How does a protein grip a surface where alanines, aromatic rings and acidic side chains sit side by side? It has to cover the greasy parts while finding partners for the polar groups it takes away from water. That is the problem posed by our target, a response regulator from an unclassified Hydrogenophaga, or possibly one domain of it. Our binder is a nanobody, numbered sequentially along its chain. Every structure and every effect on binding here is computed, and none is measured.

The target sequence: MNTQDLDVLIVDDSRDAADSLTTLMTLQGHRAQAAYSGQEAIAAVARSRPLCVLLDVHMPDMDGLALVHALREQCGENLVLIAVTGSDADDELAAEVFALVDYHFTKPVSAEALAKVLSA

The starting nanobody: EVQLVESGGGLVQAGESLRLSCAASGSIISVANAGWYRQPPGKQREGVAAITPSGGTWYAESVKGRFAISKANAKNTVYLQMNSLRPEDTAVYYCKVNYEGFAYWGQGTQVTVSS

At the outset, the binder's Ala50, Thr52 and Trp58, in CDR2, lie against a target helix around Ala95, while framework Tyr37 hydrogen-bonds to that helix's backbone. The binder's Asn33, Lys96 and Asn98 gather around the target's Phe98, and the end of CDR3 reaches the target's Tyr103, Lys116 and Val117. Each round makes its swaps on the best design so far, which we call the working design.

## Round 1: A50P and F102A

Together, A50P and F102A severely compromise predicted affinity. Before the swaps, the binder's Ala50 rests on the target's Ala95 and Phe98, and its Phe102 on the target's Lys116 and Val117. Afterwards there is no reliable pose to inspect. Proline may distort the binder's strand, and alanine gives up a whole ring, so either could be responsible. We keep the starting design.

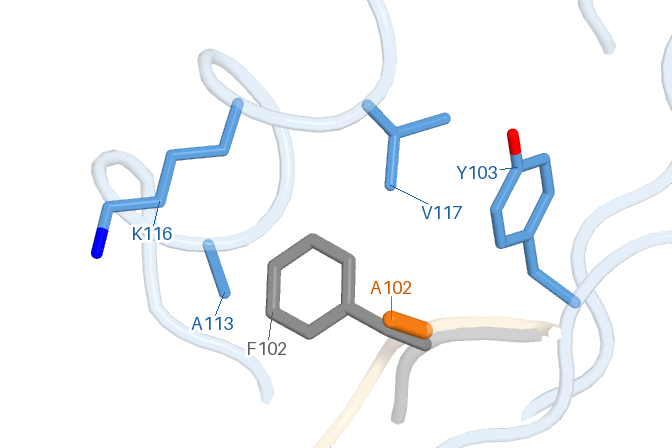
F102A, laid onto the earlier pose near the target's Tyr103, Ala113, Lys116 and Val117, with the old side chain gray, the new one orange and target residues blue. Only one of the repeated predictions is pictured each time, with dashes for its possible hydrogen bonds; some don't hold up in repeat predictions, and the text doesn't count them.

## Round 2: S54G and T57M

The form with S54G and T57M is predicted to perform better than the working design. The binder's Ser54 gives up a hydrogen bond to the target's Asp91, which glycine only grazes. Met57, like the threonine before it, hardly reaches the target's Ala95. The contacts don't explain the gain, though glycine may let CDR2 turn more comfortably. Both swaps go forward.

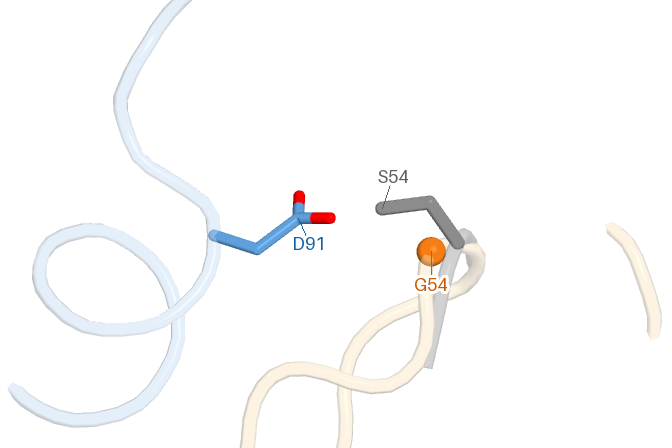
S54G beside the target's Asp91.

## Round 3: F102L and A103R

Here we examine F102L with A103R, and modelled binding is diminished. The binder's Arg103 keeps alanine's contact with the target's Tyr103 and adds a salt bridge to the target's Asp102. But Leu102 finds no lasting contact where phenylalanine lay against the target's Phe105, Lys116 and Val117. The binder's Lys96 also loses its hydrogen bond to the backbone of that same Asp102. The new charge pair apparently cannot cover these losses, and we drop both swaps.

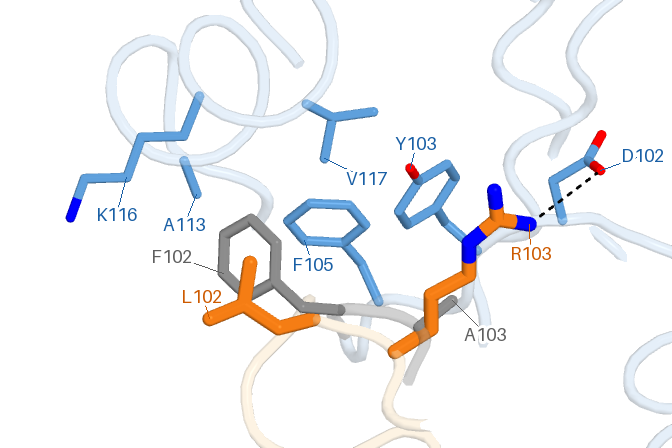
F102L and A103R among the target's Asp102, Tyr103, Phe105, Lys116 and Val117.

## Round 4: G54A and E100D

The variant with G54A and E100D seems, by prediction, to bind less strongly than the working design. Old and new residues alike only brush the target, position 54 at Asp91 and position 100 at Phe105. Nearby, though, the binder's Phe102 slips off the target's Val117. An indirect change in loop shape is plausible, but we cannot assign it to either swap. Neither stays.

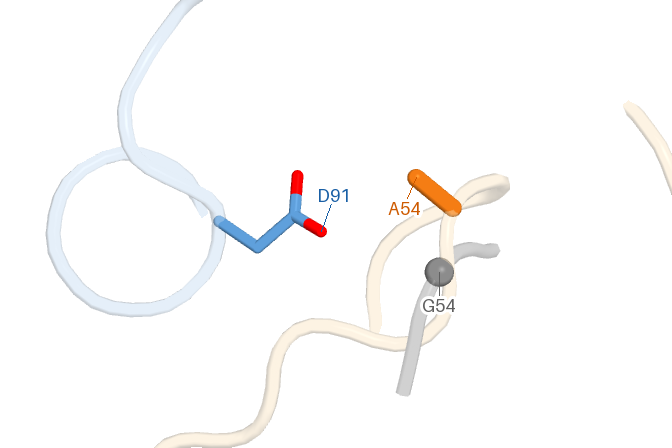
G54A beside the target's Asp91.

## Round 5: T52I and F102W

Compared with the working design, the binder carrying T52I and F102W shows a loss of predicted affinity. Ile52 keeps threonine's contacts with the target's Ala94 and Ala95 and adds Asp91. Trp102 holds on to the target's Lys116 and Val117 but trades Phe105 for Tyr103. Meanwhile, the binder's Ala50 comes away from the target's Ala95. The extra bulk may unsettle a close fit, and we leave both swaps behind.

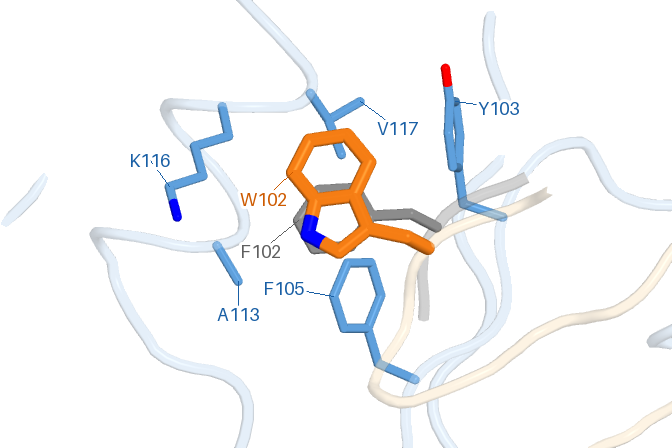
F102W among the target's Tyr103, Phe105, Lys116 and Val117.

## Round 6: N33W and N98Y

The swaps N33W and N98Y sharply compromise computed affinity. Both of these binder asparagines lie against the target's Phe98, and Asn33 also hydrogen-bonds to the target's His104. With two large rings in their place, no trustworthy pose emerges. Crowding around the target's own ring is a likely cause. The asparagines stay.

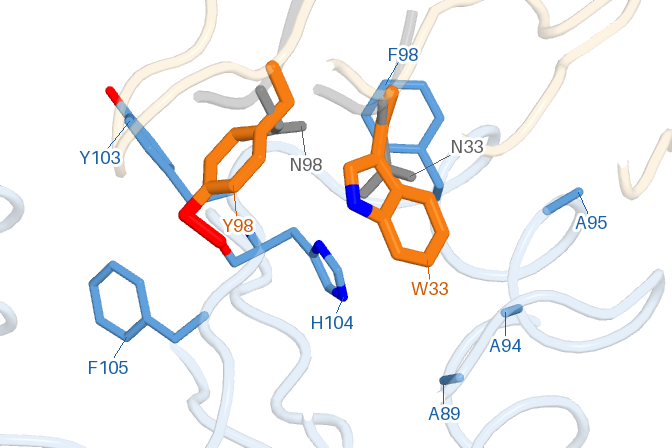
N33W and N98Y near the target's Phe98, Tyr103, His104 and Phe105.

## Round 7: A34V and G54D

The form with A34V and G54D performs far worse than the working design in the prediction. The binder's Ala34 and Gly54 make only glancing contact, with the target's Phe98 and Asp91 respectively, yet the variant has no dependable pose. Aspartate would bring negative charge up to an acidic loop, while valine might disturb the binder's own packing. We discard both.

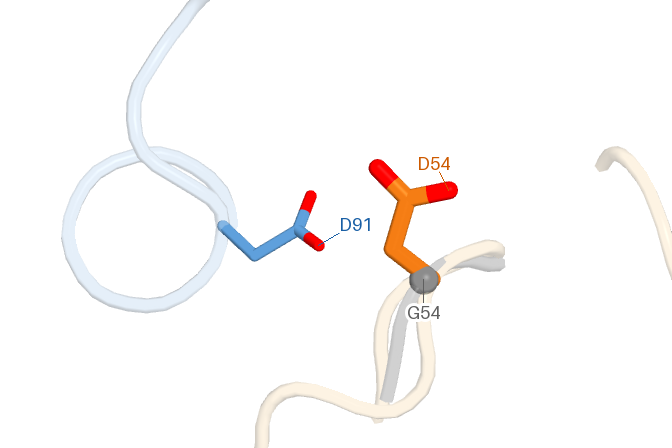
G54D, laid onto the earlier pose beside the target's Asp91.

## Round 8: G55A and N98I

Now we look at G55A with N98I, which diminish predicted binding. Ala55 loses the binder glycine's faint touch on the target's Asp91. Ile98 extends asparagine's contact with the target's Phe98 to Tyr103 and His104 as well. So touching more is not enough. Perhaps a branched, greasy side chain fits poorly where an amide sat, or perhaps the CDR2 turn needs its glycine. The working design stands.

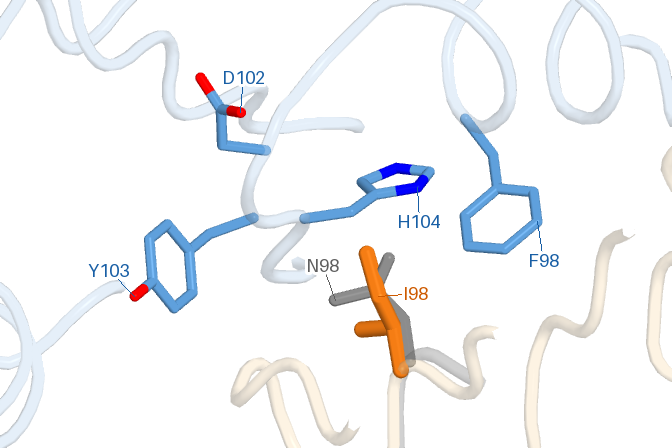
N98I among the target's Phe98, Asp102, Tyr103 and His104.

## Round 9: V31R and G56A

It appears that the variant with V31R and G56A binds more strongly in the model. The binder's Gly56 merely skims the target's Asp91, Glu92 and Ala95, whereas alanine settles against Asp91. Position 31, in CDR1, makes no persistent contact as valine or arginine. The new methyl may improve the fit, and arginine may favor this acidic surface from a distance, but we cannot divide the credit. Both join the working design.

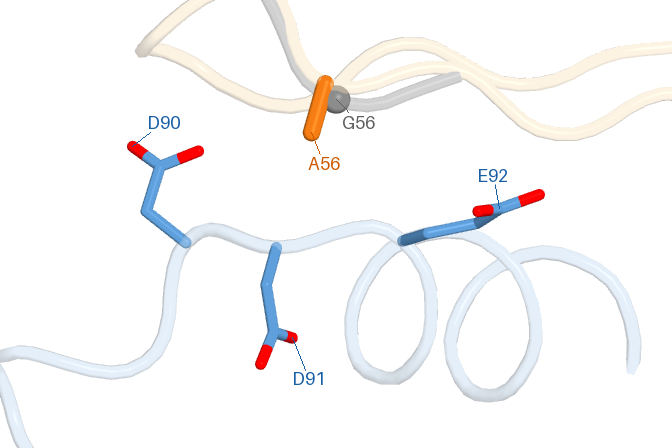
G56A near the target's Asp90, Asp91 and Glu92.

## Round 10: A103P

Relative to the working design, the binder carrying A103P shows a gain in predicted affinity. Proline lies against the target's Tyr103, just as alanine does, so look at its neighbors. The binder's Gly101 gains a backbone-to-backbone hydrogen bond with the target's His104, and the binder's Phe102 now also meets Tyr103. Proline restricts backbone rotation, and probably holds CDR3 in a shape that suits the target's strand. This swap comes alone, so it earns the credit, and we keep it.

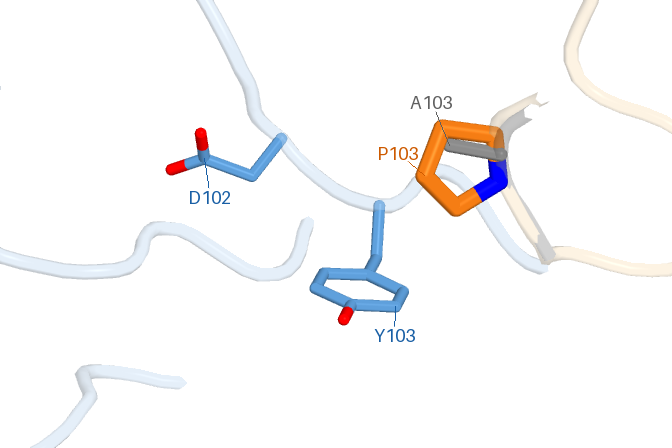
A103P beside the target's Asp102 and Tyr103.

## Round 11: G54S and P103A

The reversions G54S and P103A compromise modelled affinity. By now the binder's Gly54 makes a backbone hydrogen bond to the target's Asp90, and serine keeps it while adding side-chain bonds to that residue. Ala103 still meets the target's Tyr103, but the Gly101 bond and the Phe102 contact that arrived with proline both vanish. This fits the idea that CDR3 shape outweighs extra bonding at CDR2. We retain glycine and proline.

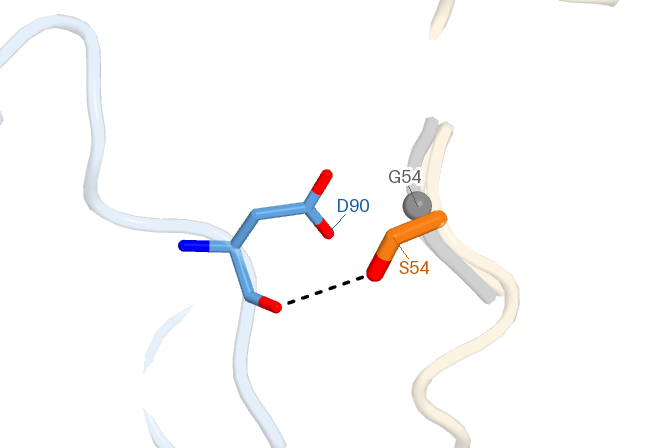
G54S beside the target's Asp90.

## Round 12: N98Q

The N98Q form is predicted to perform far worse than the working design. Glutamine keeps the binder asparagine's contacts with the target's Phe98 and His104, adds Tyr103, and hydrogen-bonds to the His104 backbone. However, the binder's Gly101 loses its own bond to that backbone. A side chain just one methylene longer seems to displace the loop's pairing. With tyrosine and isoleucine also in losing variants, the fit here looks specific to asparagine, which stays.

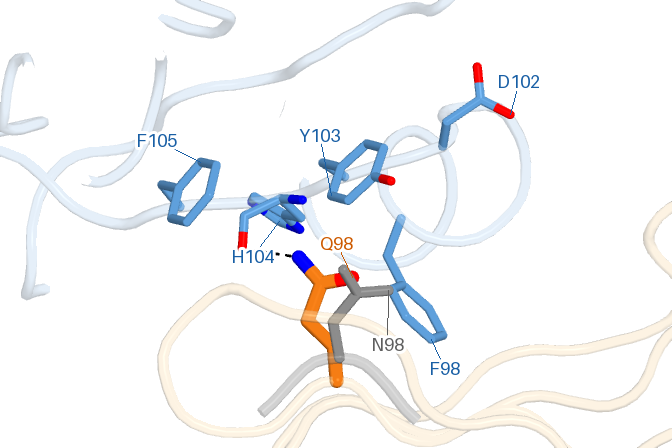
N98Q among the target's Phe98, Tyr103, His104 and Phe105.

## Round 13: F102N

We turn to F102N, and computed binding is diminished by it. The binder's phenylalanine lies against the target's Tyr103, Phe105 and Lys116, while asparagine makes no stable contact. The binder's Asn98 and Gly101 both lose their hold on the target's His104 too. The ring probably covers a nonpolar patch and braces the loop at once, something a small amide cannot do. We keep phenylalanine.

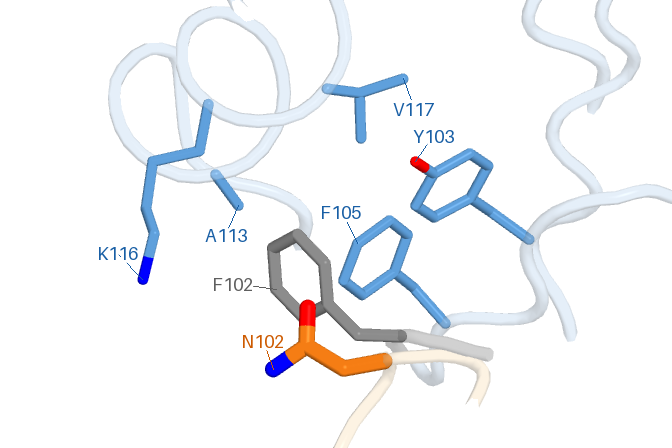
F102N near the target's Tyr103, Phe105, Lys116 and Val117.

## Round 14: P53F and P103S

The variant with P53F and P103S looks set to bind less strongly, according to the prediction. Phe53 presses on the target's Asp90, which proline scarcely reaches. Ser103 stays against the target's Tyr103 and hydrogen-bonds to the backbone of the target's Asp102. The binder's Asn98 gains a bond to the target's His104 backbone and its Phe102 regains Val117, though its Ala50 leaves the target's Ala95. These contacts don't readily explain the decline, but removing both prolines may loosen the loops. Neither swap is kept.

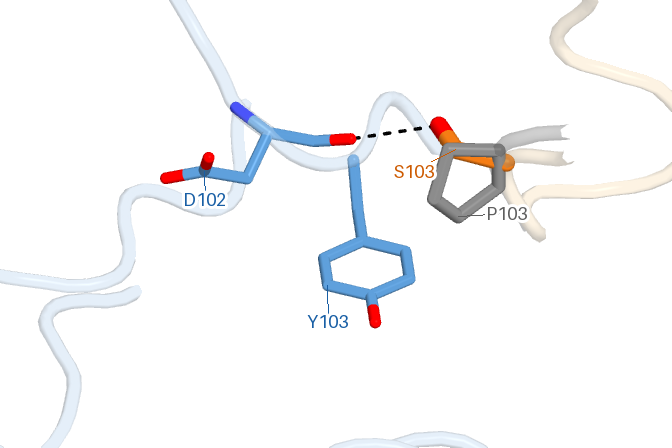
P103S beside the target's Asp102 and Tyr103.

## Round 15: N33I and G101A

Against the working design, the binder carrying N33I and G101A shows a large loss of predicted affinity. Ile33 still meets the target's Phe98 but cannot make asparagine's hydrogen bond to His104. Ala101 touches the target's Phe105 and forfeits glycine's backbone bond to His104, from which the binder's Asn98 also withdraws. The binder's Thr52 shifts from the target's Ala94 toward Asp90. Stripping the histidine of its partners is the likely cost, and we reject the pair.

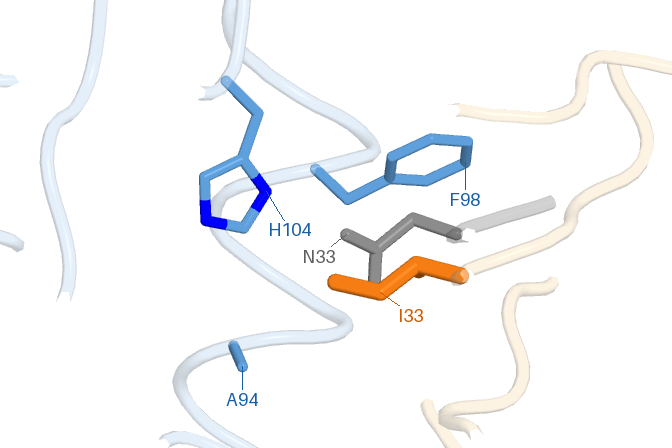
N33I near the target's Ala94, Phe98 and His104.

## Round 16: G101F

The G101F swap greatly compromises predicted affinity. Like alanine, the new ring touches the target's Phe105, and the backbone bond to His104 disappears. The binder's Phe102 loses that same Phe105, and its Asn98 loses His104. Both replacements suggest that a side chain here keeps the backbones from pairing. Glycine stays.

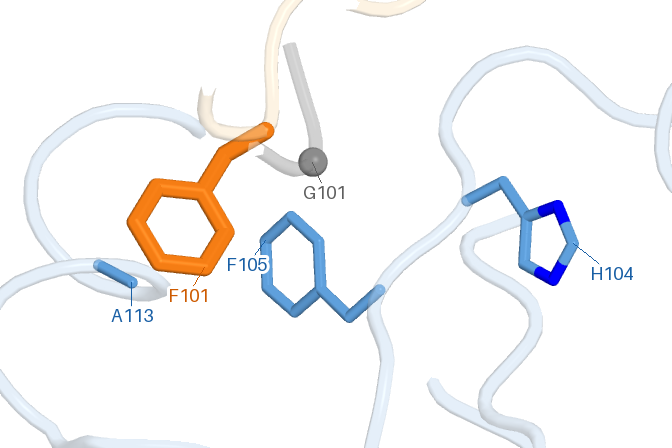
G101F near the target's His104, Phe105 and Ala113.

## What this target wants

The best design overall comes from round 10 and carries V31R, S54G, G56A, T57M and A103P. Its modelled interface is confident, and it is predicted to bind far better than the starting nanobody.

The final sequence: EVQLVESGGGLVQAGESLRLSCAASGSIISRANAGWYRQPPGKQREGVAAITPGGAMWYAESVKGRFAISKANAKNTVYLQMNSLRPEDTAVYYCKVNYEGFPYWGQGTQVTVSS

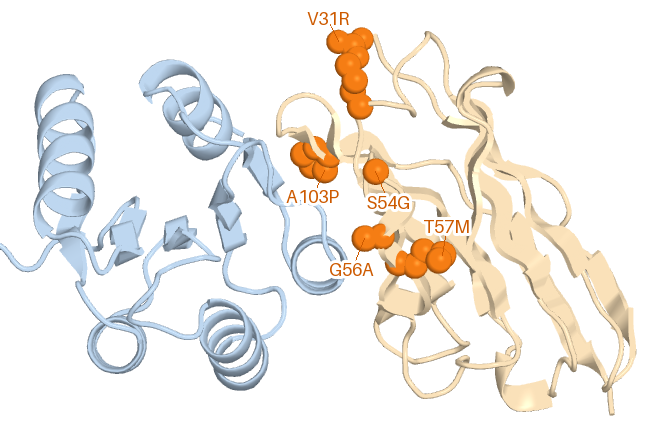
The final complex, with the target pale blue, the binder pale orange and side chains that differ from the start as orange spheres.

The predictions favor a close fit around the target's Phe98 and His104. That means asparagines at binder positions 33 and 98, glycine at 101 for backbone pairing, phenylalanine at 102 against the target's Tyr103, Phe105 and Lys116, and proline at 103, probably to set the loop's shape.

Along the target's helix and acidic loop, they favor small binder residues: Ala50 and Thr52 over Ala95, Gly54 bonding to Asp90, and Ala56 against Asp91, although these are only ever tested in paired swaps. The binder's Tyr37 and Lys96 bond to the target's backbone and its Trp58 covers the helix, but none of these is varied.

The predictions argue against bulk around the target's Phe98, a side chain at binder position 101, replacing the binder's Phe102, and probably negative charge near the target's Asp91. Above all, they disfavor new contacts that come at the expense of the backbone pairing with the target's His104.